User: The target is a DUF4468 domain-containing protein from Flavobacteriaceae.

Target: MSKKITNFVPACWQAGNVGYRPLKTAHIHGNIVRNMRNELKTILFLLLSFVFTNANATGQYPDKIIIDGKEYSIRNNPLEPFFEKYPDRKPKTNIMSSALHRGYIATFTLIDKKLYLTDIKINAEKKDSEKKWKAEMTSVFDKVFPGQNKVLMDLYNGILIVHLNLEVSFKDRNRLLIEFQNGTEQERRTYDNEKYEVFMDEQFELYKNTEEYKSEFLELMKDEEDDDEYFENKQEKEKFTENLIRRYTPNFTSKFID

Starting minibinder: MRLLRLFYRFLRENPPEKPSVVEVPVPGVWIIIEFPNGELHFDIKINMDLISPEEQLEERLEEAVREAKEKVLEAVRRSQ

Reply: Every structure and binding outcome discussed here is computed, not measured.

User: How does the binder fare with H to I at position 41 and F to H at position 42?

Reply: This mutant ranks worse than the start. In the binder's third strand, H41 originally hydrogen-bonds to and rests against target Y61, while binder F42 lies against target T58. The mutant has no reliable pose, and neither substitution can be blamed alone.

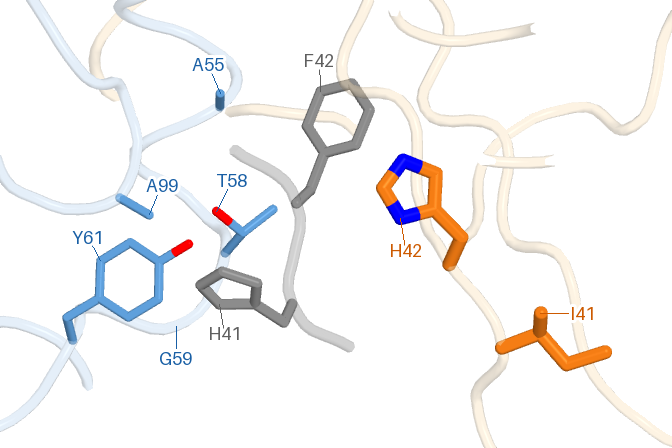
H to I at position 41 and F to H at position 42 on the earlier pose, old side chains gray and new orange, with target T58 and Y61 in blue. Throughout, dashed lines are the polar contacts of just the one model drawn; a bond that most other predictions lack is treated as absent in the text.

User: What about I to M at position 46?

Reply: Predicted binding is essentially unchanged, so the start remains the working design. This strand residue hydrogen-bonds to target M96 backbone to backbone, which methionine does too, despite a shifted pose.

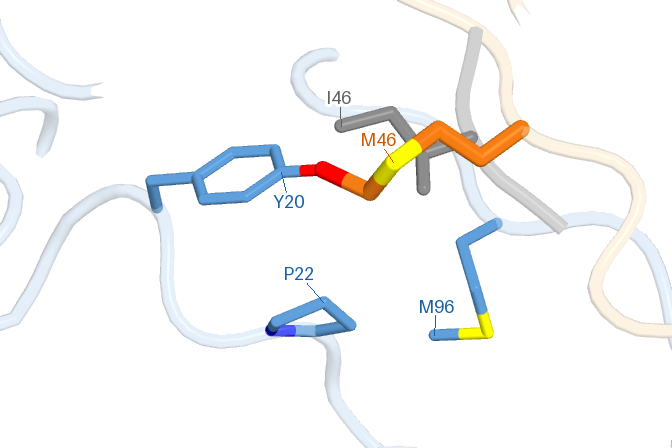
I to M at position 46, near target Y20, P22 and M96.

User: And R to E at position 5 with D to V at position 49?

Reply: The pair is expected to reduce affinity. R5, in the binder's first helix, forms salt bridges with target E224 and D226, which would probably repel glutamate. Valine also cannot make binder D49's side-chain hydrogen bond to target N94. With no dependable pose, either could be responsible.

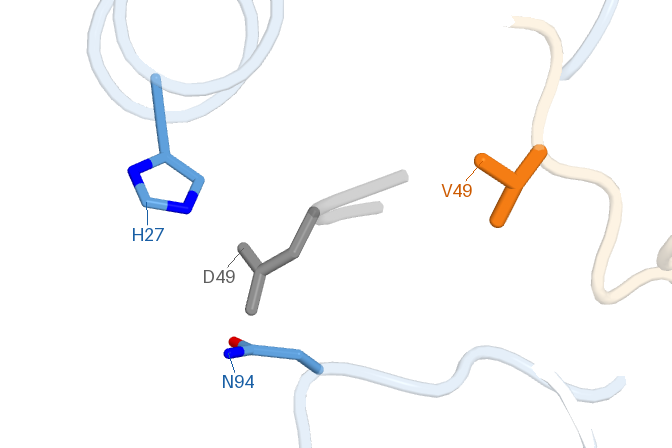
D to V at position 49 on the earlier pose, near target H27 and N94.

User: What does M to G at position 48 do?

Reply: It gives a poorer predicted binder, of uncertain placement. Binder M48 sits in a loop, leaning on target M96 and pairing backbones with target N94. Glycine removes the side chain and may loosen the loop.

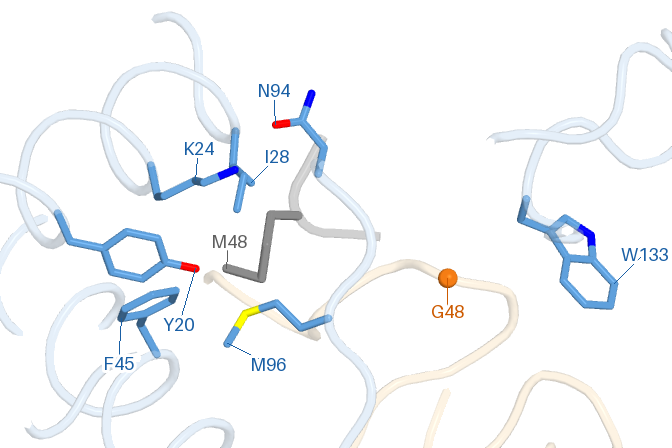
M to G at position 48 on the earlier pose, near target N94 and M96.

User: How about R to K at position 2?

Reply: It ranks about level and is not kept. Binder R2 forms a salt bridge with target E229, while lysine finds no lasting partner. The pose shifts, and new packing against target L46 and F50 may compensate.

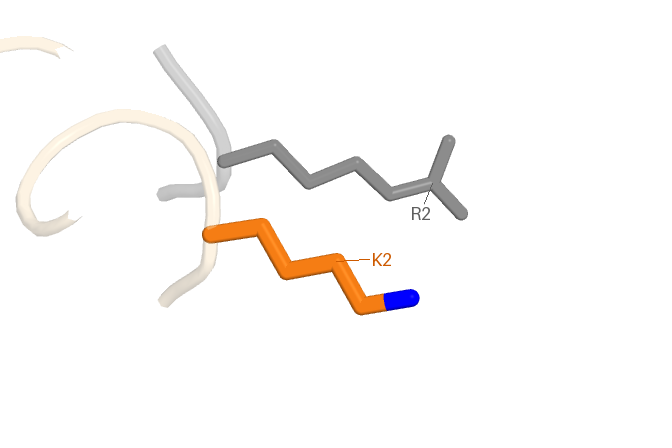
R to K at position 2, with no target residue close enough to draw.

User: And D to L at position 49?

Reply: That is a predicted loss, with no trustworthy pose. Binder D49 lies near the like-charged target E125, yet both mutants with a hydrophobic replacement rank worse. Its hydrogen bond to target N94 may outweigh the repulsion.

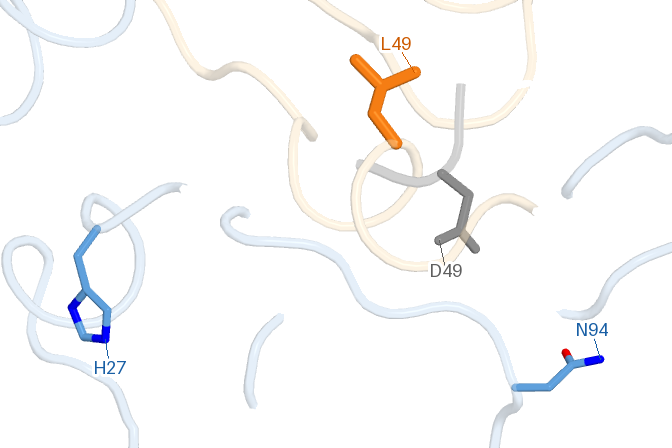
D to L at position 49, near target H27 and N94.

User: What happens with D to L at position 43?

Reply: It is predicted to destabilize the complex. Binder D43 hydrogen-bonds to target Y61 and S97 from the third strand. Leucine is similar in size but cannot accept those bonds, which may explain why no clear pose emerges.

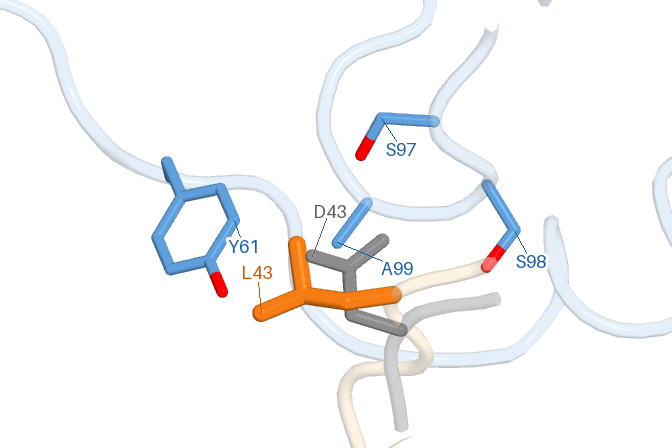
D to L at position 43 on the earlier pose, near target Y61 and S97.

User: What about L to V at position 40?

Reply: This mutant ranks far better and becomes the working design. The loop leucine only grazes target T58, and valine grazes target A57 and T58. The pose shifts, and binder H41 loses its hydrogen bond to target Y61. These contacts do not explain the gain, though a shorter side chain might let the adjoining strand settle better.

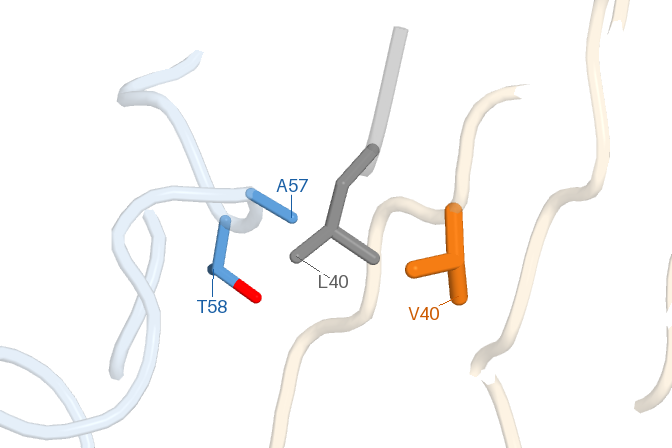
L to V at position 40, near target A57 and T58.

User: And H to F at position 41?

Reply: It is expected to enhance affinity and is carried forward. Histidine here contacts target T58 and Y61 and hydrogen-bonds to the target's G59 backbone. Phenylalanine gives up that bond and nestles against target G59, Y61 and A99, suggesting that this patch prefers a nonpolar ring.

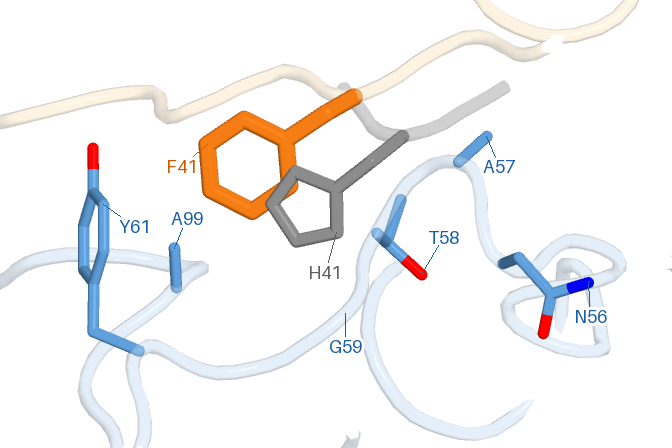
H to F at position 41, near target G59, Y61 and A99.

User: How does D to F at position 43 fare?

Reply: It is a large predicted loss, and the pose becomes uncertain. Like leucine, phenylalanine cannot replace aspartate's hydrogen bonds to target Y61 and S97, and its bulk may crowd the site.

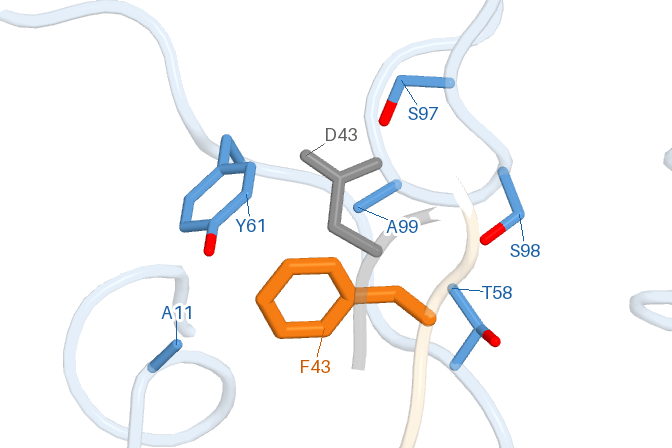
D to F at position 43, near target Y61, S97 and A99.

User: What of R to P at position 12 with L to Y at position 50?

Reply: The result is a much poorer predicted binder, with no settled pose. Binder R12 only brushes target N54, but proline could disrupt the first helix. Tyrosine might fit less well where the binder's loop residue L50 meets target W133. The effects cannot be separated.

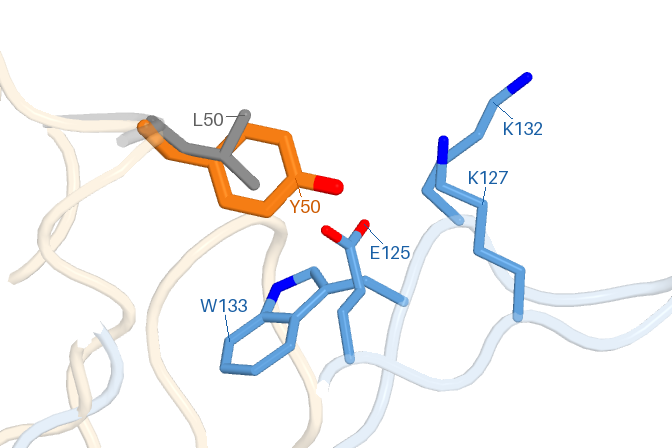
L to Y at position 50 on the earlier pose, near target K132 and W133.

User: And G to M at position 28?

Reply: It ranks far worse and cannot be placed reliably. This loop glycine just reaches target W133. Methionine may lack room there, or the loop may need glycine's backbone freedom.

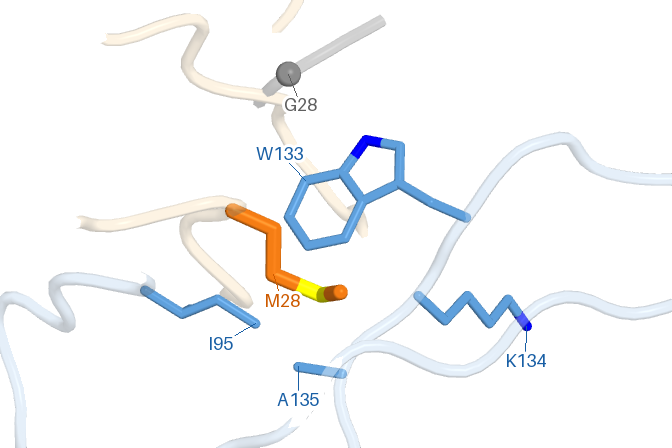
G to M at position 28 on the earlier pose, near target I95 and W133.

User: What does I to Y at position 51 do?

Reply: It is expected to reduce affinity sharply. Neither side chain holds a steady target contact from this loop, so the effect appears indirect. The pose shifts and, despite some new contacts, binder R5 loses its salt bridge to target D226 and binder D43 its hydrogen bond to target Y61.

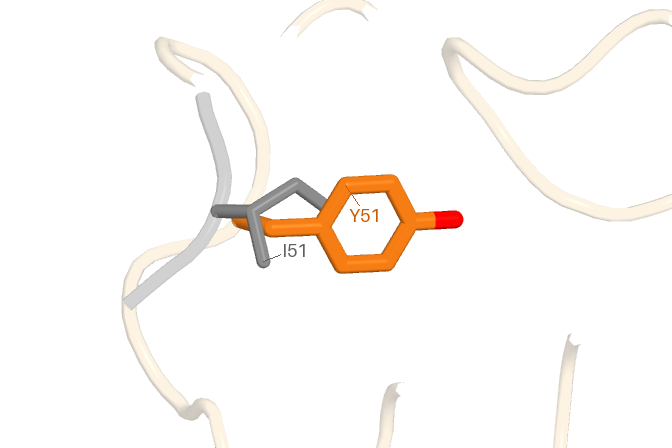
I to Y at position 51, with no target residue close enough to draw.

User: How about E to Y at position 54?

Reply: The ranking hardly moves, so the working design stands. Glutamate, in the binder's second helix, skims target R37, whereas tyrosine lies against target E39 and T42 in a shifted pose. Extra packing need not bring a predicted gain.

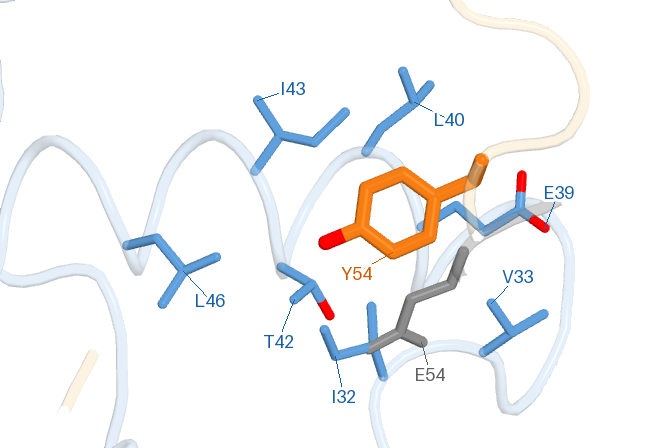
E to Y at position 54, near target E39 and T42.

User: And F to V at position 42 with P to S at position 53?

Reply: Together they make a better predicted binder, and both are kept. Valine trades phenylalanine's packing against target T58 for glancing contact with target A57, S98 and A99. Serine lightly meets target E39, where the loop proline has no steady partner. The pose shifts, and valine's preference for strands may help, but the contacts single out neither substitution.

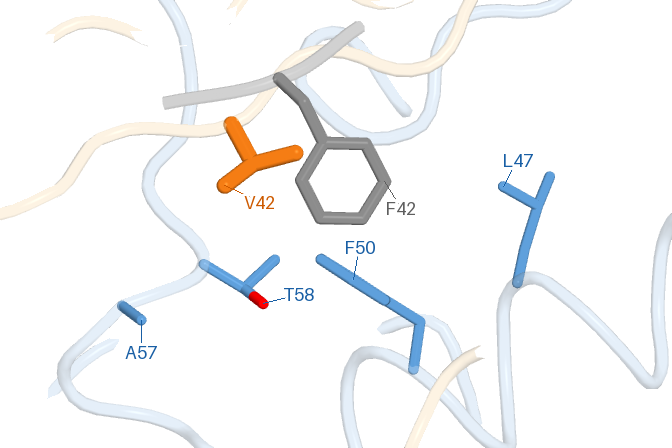
F to V at position 42, near target F50, A57 and T58.

User: What about R to K at position 5?

Reply: Predicted affinity stays about the same, and arginine is retained. Lysine keeps the salt bridge to target D226 but not the packing against target Y230, suggesting that charge matters most here.

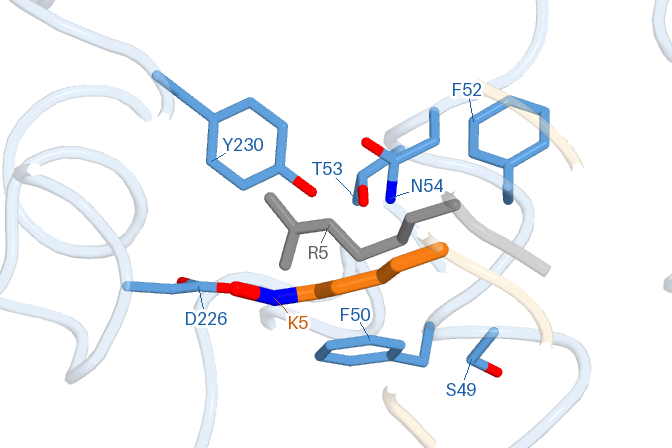
R to K at position 5, near target D226 and Y230.

User: How do P to V at position 25 and D to S at position 43 fare?

Reply: They are predicted to destabilize the complex greatly. In the binder's first strand, position 25 switches from target W133 to K134. Serine at 43 loses the hydrogen bonds to target Y61 and S97. That fits the other losses at position 43, although valine may contribute.

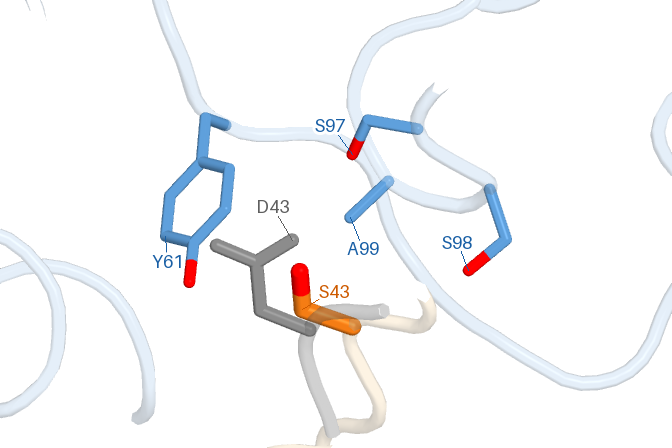
D to S at position 43, near target Y61 and S97.

User: And R to K at position 2 with I to H at position 44?

Reply: This mutant ranks far worse, with no convincing pose. Binder R2 pairs with target E229, but lysine alone is neutral in the starting design, so suspicion falls on histidine. Binder I44 bonds to target S98 through its backbone, and histidine might disturb that strand's fit.

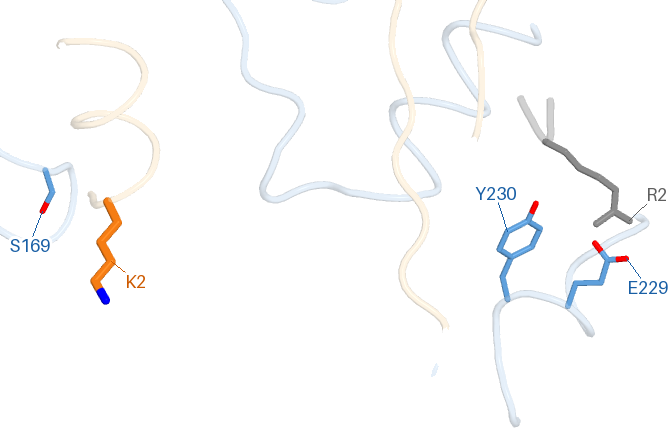
R to K at position 2 on the earlier pose, near target E229 and Y230.

User: Which design is best overall, and what does this target want?

Reply: The best ranks far above the start. It carries L to V at position 40, H to F at position 41, F to V at position 42 and P to S at position 53.

Final design: MRLLRLFYRFLRENPPEKPSVVEVPVPGVWIIIEFPNGEVFVDIKINMDLISSEEQLEERLEEAVREAKEKVLEAVRRSQ

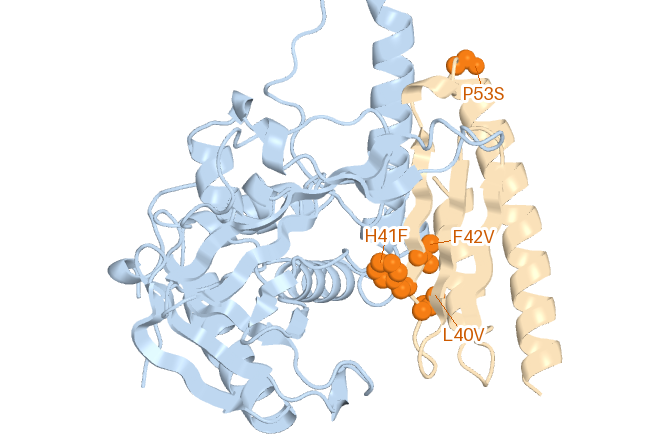
The whole complex, target pale blue and binder pale orange, with side chains that differ from the start as orange spheres.

The predictions favor a binder whose I44, I46 and M48 pair backbones with target S98, M96 and N94. Along that stretch, they favor valine at binder position 40, a nonpolar ring at 41, and aspartates at 43 and 49 for hydrogen bonding. Valine at 42 and serine at 53 are supported only as a pair.

In the modelled complex, positive side chains at binder positions 2 and 5 meet target E229 and D226, with lysine tolerated at either. Binder L4 and Y8 cover target F50, and the binder's nonpolar P25, W30 and L50 gather around target W133.

The predictions argue against hydrophobic replacements for binder D43 or D49, stripping the side chain from binder M48, and adding bulk at binder G28 or I51.